The binder covers a largely hydrophobic surface of a long-chain-fatty-acid–CoA ligase from Rotaria, possibly a single domain of the enzyme. This surface combines a helical face carrying aromatic side chains with strands and loops rich in leucine and isoleucine. The binder, a 74-residue helical miniprotein, lays its second and third helices across it.

Target sequence: MIHEIGSGMVHMGLKKSNETLVGIYASANVHYALLLYASWPFSFVPVGIYDSLGIDAVRYITKHANLKIIFADNMQRVKNLIEYRESTSTLETIVSLLEPSFSLIEQAKSKGIQLITYDELIKMGRNNPTEPQPPQPTDTALILYTSGTTGDPKGNIIISFFIIQAN

Starting binder: SPALEELSEELARLNRELADVEDDEDELLQRGARLVQLVQRAAAQGNEVEVMDQIQQAMRRSIDAMRRVRDRSQ

Here is the predicted structure of the unmutated complex.
Amino acid sequence: MIHEIGSGMVHMGLKKSNETLVGIYASANVHYALLLYASWPFSFVPVGIYDSLGIDAVRYITKHANLKIIFADNMQRVKNLIEYRESTSTLETIVSLLEPSFSLIEQAKSKGIQLITYDELIKMGRNNPTEPQPPQPTDTALILYTSGTTGDPKGNIIISFFIIQAN
Amino acid sequence: SPALEELSEELARLNRELADVEDDEDELLQRGARLVQLVQRAAAQGNEVEVMDQIQQAMRRSIDAMRRVRDRSQ
Repeated sequence: MIHEIGSGMVHMGLKKSNETLVGIYASANVHYALLLYASWPFSFVPVGIYDSLGIDAVRYITKHANLKIIFADNMQRVKNLIEYRESTSTLETIVSLLEPSFSLIEQAKSKGIQLITYDELIKMGRNNPTEPQPPQPTDTALILYTSGTTGDPKGNIIISFFIIQAN
Repeated sequence: SPALEELSEELARLNRELADVEDDEDELLQRGARLVQLVQRAAAQGNEVEVMDQIQQAMRRSIDAMRRVRDRSQ
């Protein structure tokens, strides 16, 4: 499963690089942990996005981090990403951890956003496996934005792979 | 501060649990979710620097355990 998620992201067009950021707009649950473990073998950098940042900060982070893909764990978060998408946004894909409503699928399509499910991404990776590209010890492992970054984010928490060895 | 002490204690407990975890994927996912929760709490409190070593240790233990699970499923 972990390899399939990562391979699916590569198939969607993400480069195996520590410059590739993956948005996680979700509560800290087992799916969040799964996305961390799926990202790291391909040197992807998870970017945590959570509700306390406010919707304007979510929009800013998406554009400023050049996020092409964001995972969202519920329909309100999917709706937030669609409704506040600017024409200059790099966002191409929203992966819903739950099955999205038809209304949200139609709204995403009207904005040029591909809205897919978690199961669809796994199927893409299963059908298109690719080799990992493990990170270096000094590479970035996780980025979190702090509260109070609404409209003018600052204070990124950057956690490195200092101790992490590549396979 | 009391908030920092509580956070450090919870990270210490998580690190003990990660040291003794069996190579069970579901357990590793639950521990990883808890790690994310504690990292987010540290950021919200502004205490991330004070507990960074505990966070990095927990990440290392989680990744080592995940690697063992993957190798075993070969």

Every structure and outcome here is computed, by comparing predicted interfaces, and none is measured. Each design is judged against the baseline, the best design so far.

## Design 1: E25→G and Q56→M

In the starting binder, E25 grazes target I2, and Q56 brushes target I159, S160, F162 and I163. Would trading the baseline for the E25→G, Q56→M variant improve predicted binding?

No, it is a large setback, and no reliable pose emerges. Glycine may loosen helix 2, and methionine gives up glutamine's hydrogen bonding, but their effects cannot be separated.

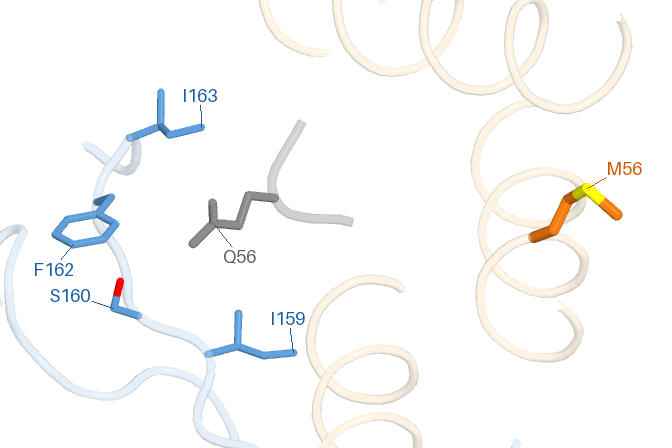
Q56→M, laid onto the baseline's pose near target I159, S160, F162 and I163, with the old side chain gray, the new one orange and target residues blue. In every panel, a dashed line is a polar contact in that particular model; the discussion ignores those that don't recur across predictions.

## Design 2: A43→W and R60→K

Binder A43 rests on target I157, while R60 has no lasting target contact. Is the A43→W, R60→K variant predicted to be a poorer binder?

Yes, a poorer one. The tryptophan reaches target L144 and T146 as well as I157, and the lysine stays unengaged. However, binder V39 loses target L144 and binder L29 loses target A33, so the large ring may displace existing packing.

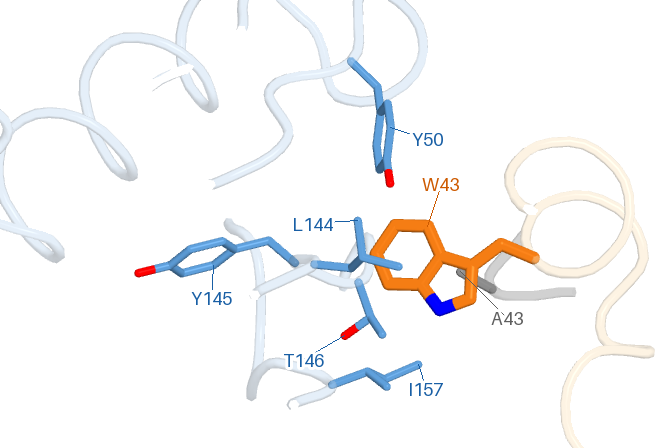
A43→W beside target L144, T146 and I157.

## Design 3: L29→M and R70→Q

Binder L29 nestles among target V30, A33, L34 and Y37, and R70 leans on target H3. Can L29→M with R70→Q be regarded as beneficial for predicted binding?

No, the pair is detrimental. The methionine gains target I2 but loses A33, while the glutamine leaves H3 and only skims I2. Leucine may fit this patch better, though either swap could be responsible.

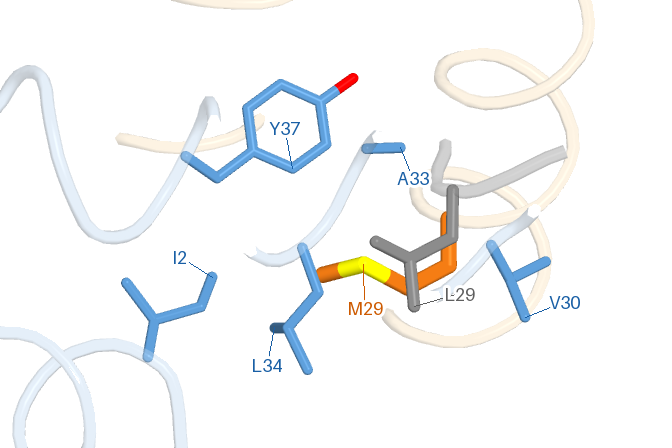
L29→M among target I2, V30, A33, L34 and Y37.

## Design 4: G32→W

Binder G32 lightly touches target A33 and Y37. Good or bad for predicted binding: G32→W?

Very bad, with no dependable placement of the binder. Helix 2 probably passes too close to the target here to admit an indole ring.

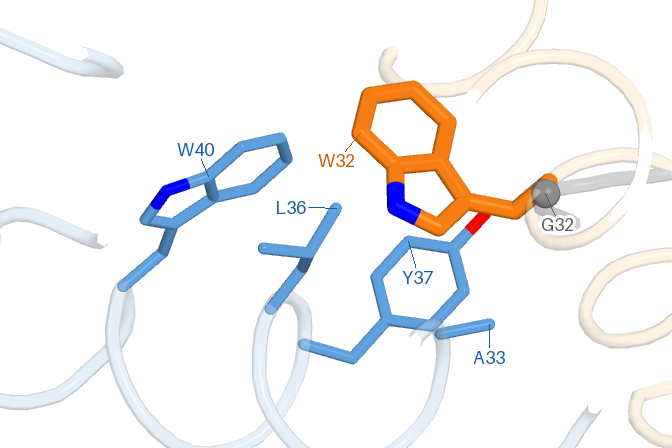
G32→W beside target A33, L36, Y37 and W40.

## Design 5: I55→V and I63→Q

On helix 3, binder I55 grazes target I159, and I63 sits against target W40 and I164. Might the I55→V, I63→Q variant be expected to bind more poorly?

No, it should bind better, and it becomes the baseline. The valine settles onto I159, and the glutamine keeps W40 while exchanging I164 for F161. Binder Q56 now hydrogen-bonds to target S160 and the F162 backbone, and binder N47 meets target I157. Together, the swaps may let helix 3 seat more snugly.

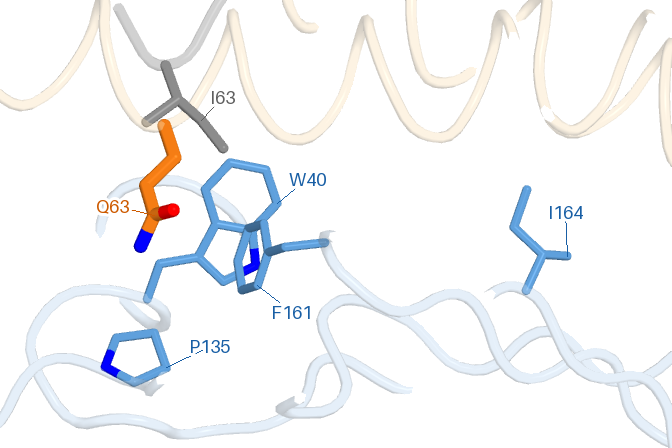
I63→Q near target W40, P135, F161 and I164.

## Design 6: L28→I and Q56→R

Binder L28 lies against target Y37 and hydrogen-bonds to it through its own backbone. Binder Q56 bonds to target S160 and F162 and rests on F162 and I163. Would adopting L28→I and Q56→R improve predicted binding?

No, it is a setback. The isoleucine only brushes Y37, and the arginine finds no stable partner. Both positions lose their hydrogen bonds, which probably outweighs a new one between binder S62 and target Y37.

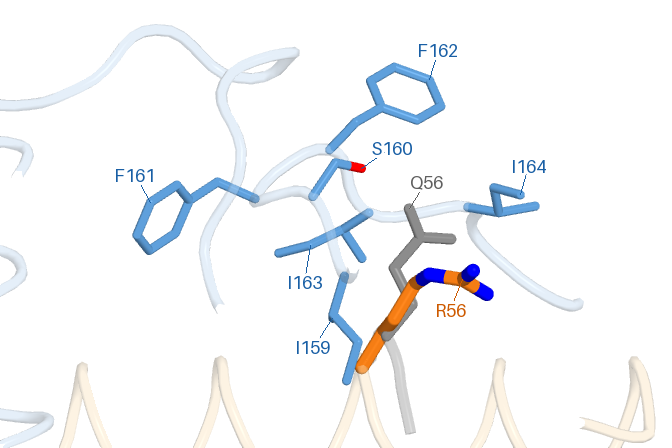
Q56→R beside target S160, F161, F162 and I163.

## Design 7: A33→E and Q40→R

Binder A33 fits against target N29 and V30. Binder Q40 lies on target Y50, with a hydrogen bond from its own backbone. Is the A33→E, Q40→R variant a poorer binder in the prediction?

Yes, far poorer, and it yields no trustworthy pose. Both swaps put longer, charged side chains into the interface, and either could cause crowding or bury an unpaired charge.

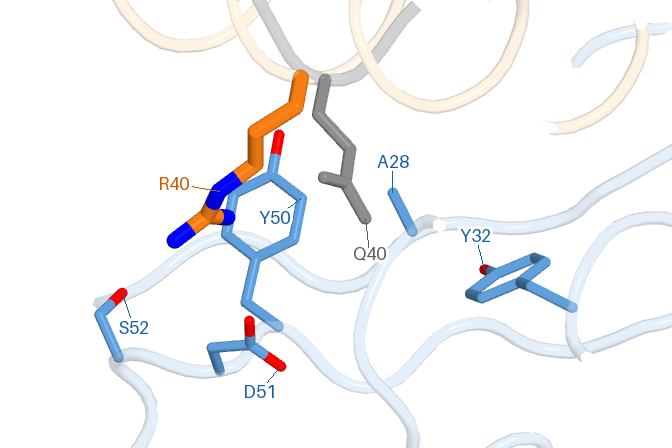
Q40→R, laid onto the baseline's pose near target A28, Y32, Y50 and D51.

## Design 8: E25→L

In the current baseline, binder E25 rests against target I2. Can E25→L be expected to benefit binding?

No, it is strongly detrimental, leaving the binder without a credible pose. Leucine looks a natural partner for isoleucine, so the contact does not explain this. Glutamate near the start of helix 2 may help stabilize the binder itself.

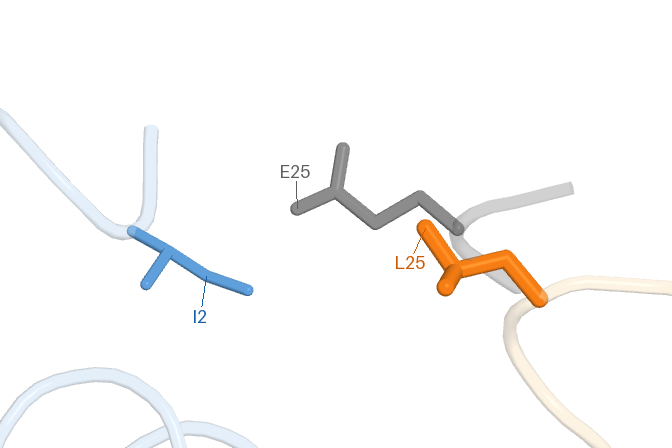
E25→L next to target I2.

## Design 9: Q37→V

Binder Q37 touches target A28 and hydrogen-bonds to its backbone. Is Q37→V good or bad for modelled binding?

Neither, and the baseline keeps its glutamine. Valine loses the bond and only skims A28, which suggests that this hydrogen bond contributes little overall.

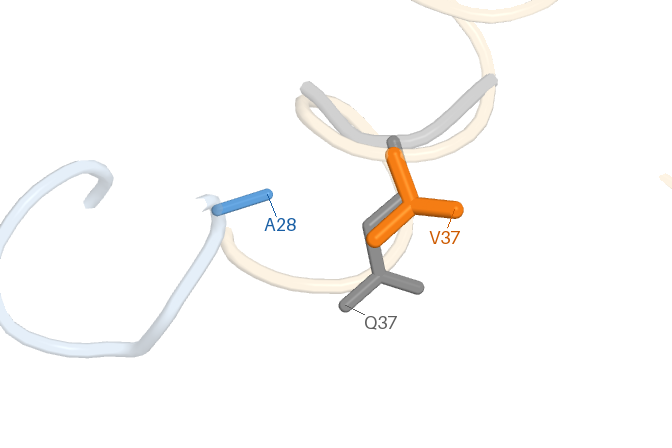
Q37→V next to target A28.

## Design 10: L29→I and S62→F

Binder L29 sits among target V30, A33, L34 and Y37, while S62 lies against target Y37 and W40. Might L29→I with S62→F be expected to weaken binding?

Yes, much poorer binding is expected, and no convincing complex forms in the model. Isoleucine branches closer to the backbone than leucine, and phenylalanine needs far more room than serine. Either could disturb the fit around Y37.

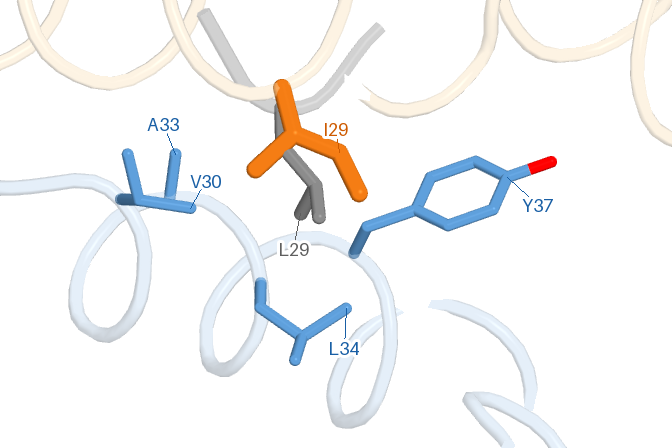
L29→I among target V30, A33, L34 and Y37.

## Design 11: V39→A

Binder V39 makes glancing contact with target L142, L144 and I159. Would replacing the baseline with the V39→A variant improve predicted binding?

Yes, it is an improvement and becomes the baseline. The alanine still brushes L144 and I159. Binder V36 gains target L36 and binder M66 gains target I2, although binder Q56 loses its bond to target F162. Alanine favors helices, and its small size may let helix 2 settle closer.

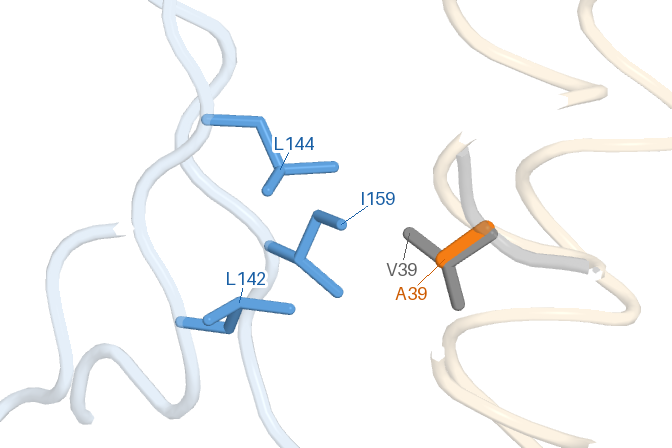
V39→A facing target L142, L144 and I159.

## Design 12: D53→P

Binder D53, within helix 3, grazes target I163. Is the D53→P variant predicted to bind more poorly?

Yes, far more poorly, with no reliable pose. Proline lacks the backbone NH used in helical hydrogen bonding, so it probably distorts a helix that carries much of the interface.

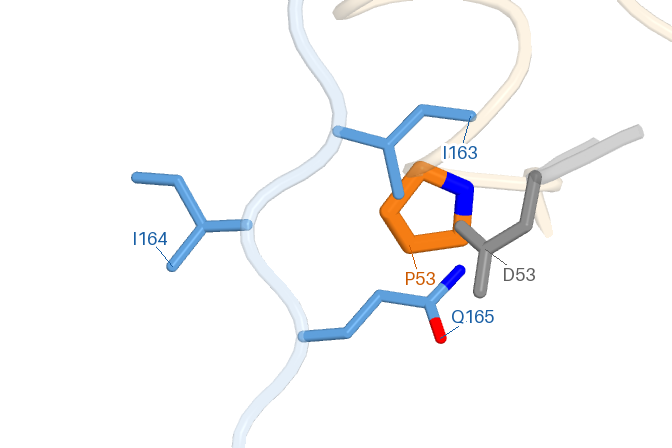
D53→P, laid onto the baseline's pose near target I163, I164 and Q165.

## Design 13: A33→F and Q56→F

Binder A33 tucks against target N29 and V30, and Q56 hydrogen-bonds to target S160. Can A33→F with Q56→F be regarded as helpful to predicted binding?

No, the pair is very harmful, and the binder cannot be placed with confidence. A ring may overfill the space at 33, and at 56 it cannot keep the hydrogen bond. Either could account for the result.

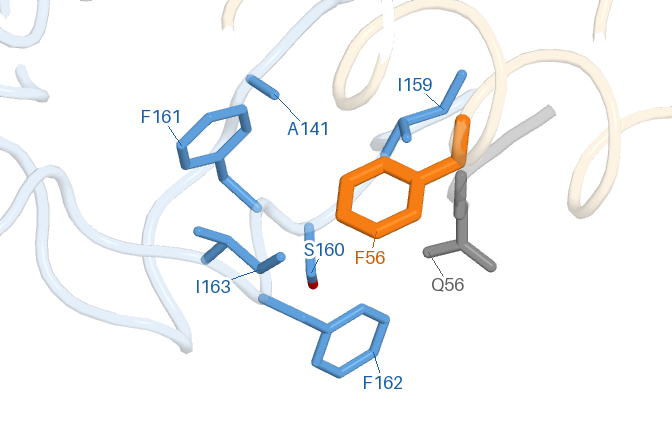
Q56→F beside target I159, S160, F162 and I163.

## Design 14: R31→F and Q63→M

Binder R31 has no persistent target contact, while Q63 lies against target W40 and F161. Good or bad for computed binding: R31→F with Q63→M?

Good, and both swaps enter the baseline. The phenylalanine just grazes target Y37, while the methionine keeps W40 and F161 and adds P135. Binder Q30 and Q40 also gain target V30 and L144, respectively. Methionine is unbranched like glutamine but nonpolar, which plausibly suits this ring-lined site, though the credit cannot be divided.

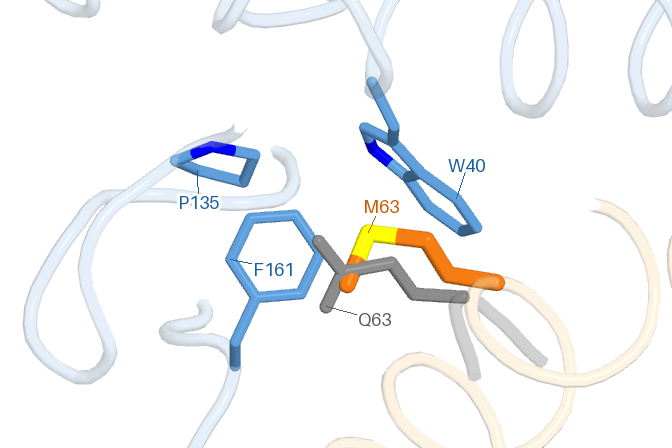
Q63→M among target W40, P135 and F161.

## Design 15: E25→D and S62→N

Binder E25 brushes target I2, and S62 rests against target Y37. Might the E25→D, S62→N variant be expected to bind more poorly?

Yes, much more poorly. The asparagine adds a hydrogen bond to Y37, but the aspartate loses I2. Binder V36, Q40 and D53 also lose target L36, L144 and I163, respectively, suggesting a shifted fit. If position 25 is responsible, negative charge alone is not enough there.

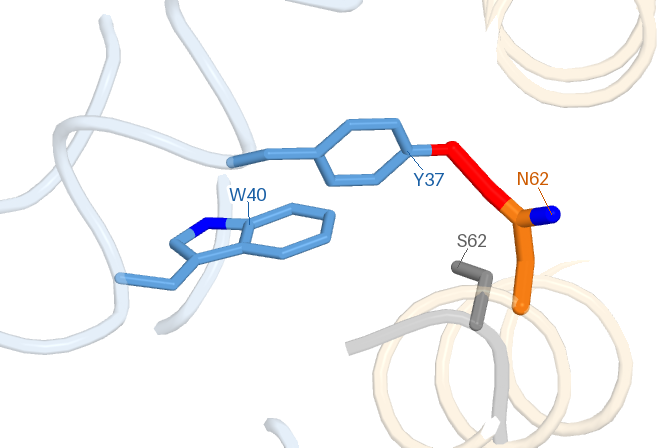
S62→N beside target Y37 and W40.

## What this target wants

The best design is design 14, which differs from the start by R31→F, V39→A, I55→V and I63→M. It is predicted to bind far better than the start, with a confidently modelled interface.

Final binder: SPALEELSEELARLNRELADVEDDEDELLQFGARLVQLAQRAAAQGNEVEVMDQVQQAMRRSMDAMRRVRDRSQ

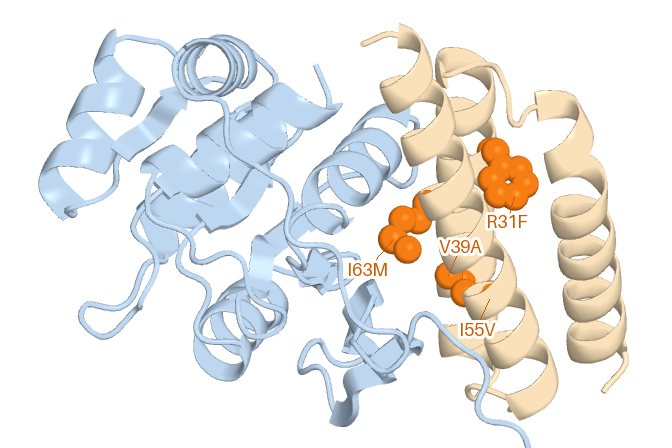
The final complex, with the target pale blue, the binder pale orange and the side chains that differ from the start as orange spheres.

The predictions favor well-fitted nonpolar side chains on both helices. On helix 2, binder L29 and V36 cover the target's helical face. On helix 3, binder M52, V55 and M59 gather on target I159, M63 lies among target W40, P135 and F161, and M66 meets target I2 and Y37. Hydrogen bonds join binder L28 to target Y37, and binder Q56 and R60 to the backbone of target S160 and F161. Binder Q37 also makes one, but appears replaceable.

Small side chains are favored at binder positions 32 and 39, and probably at 33, 43 and 62. Every design that replaces E25, L29 or Q56 fares worse, though only E25 is changed on its own. The predictions argue against large rings or long charged side chains where the helices approach the target closely, and against proline within helix 3.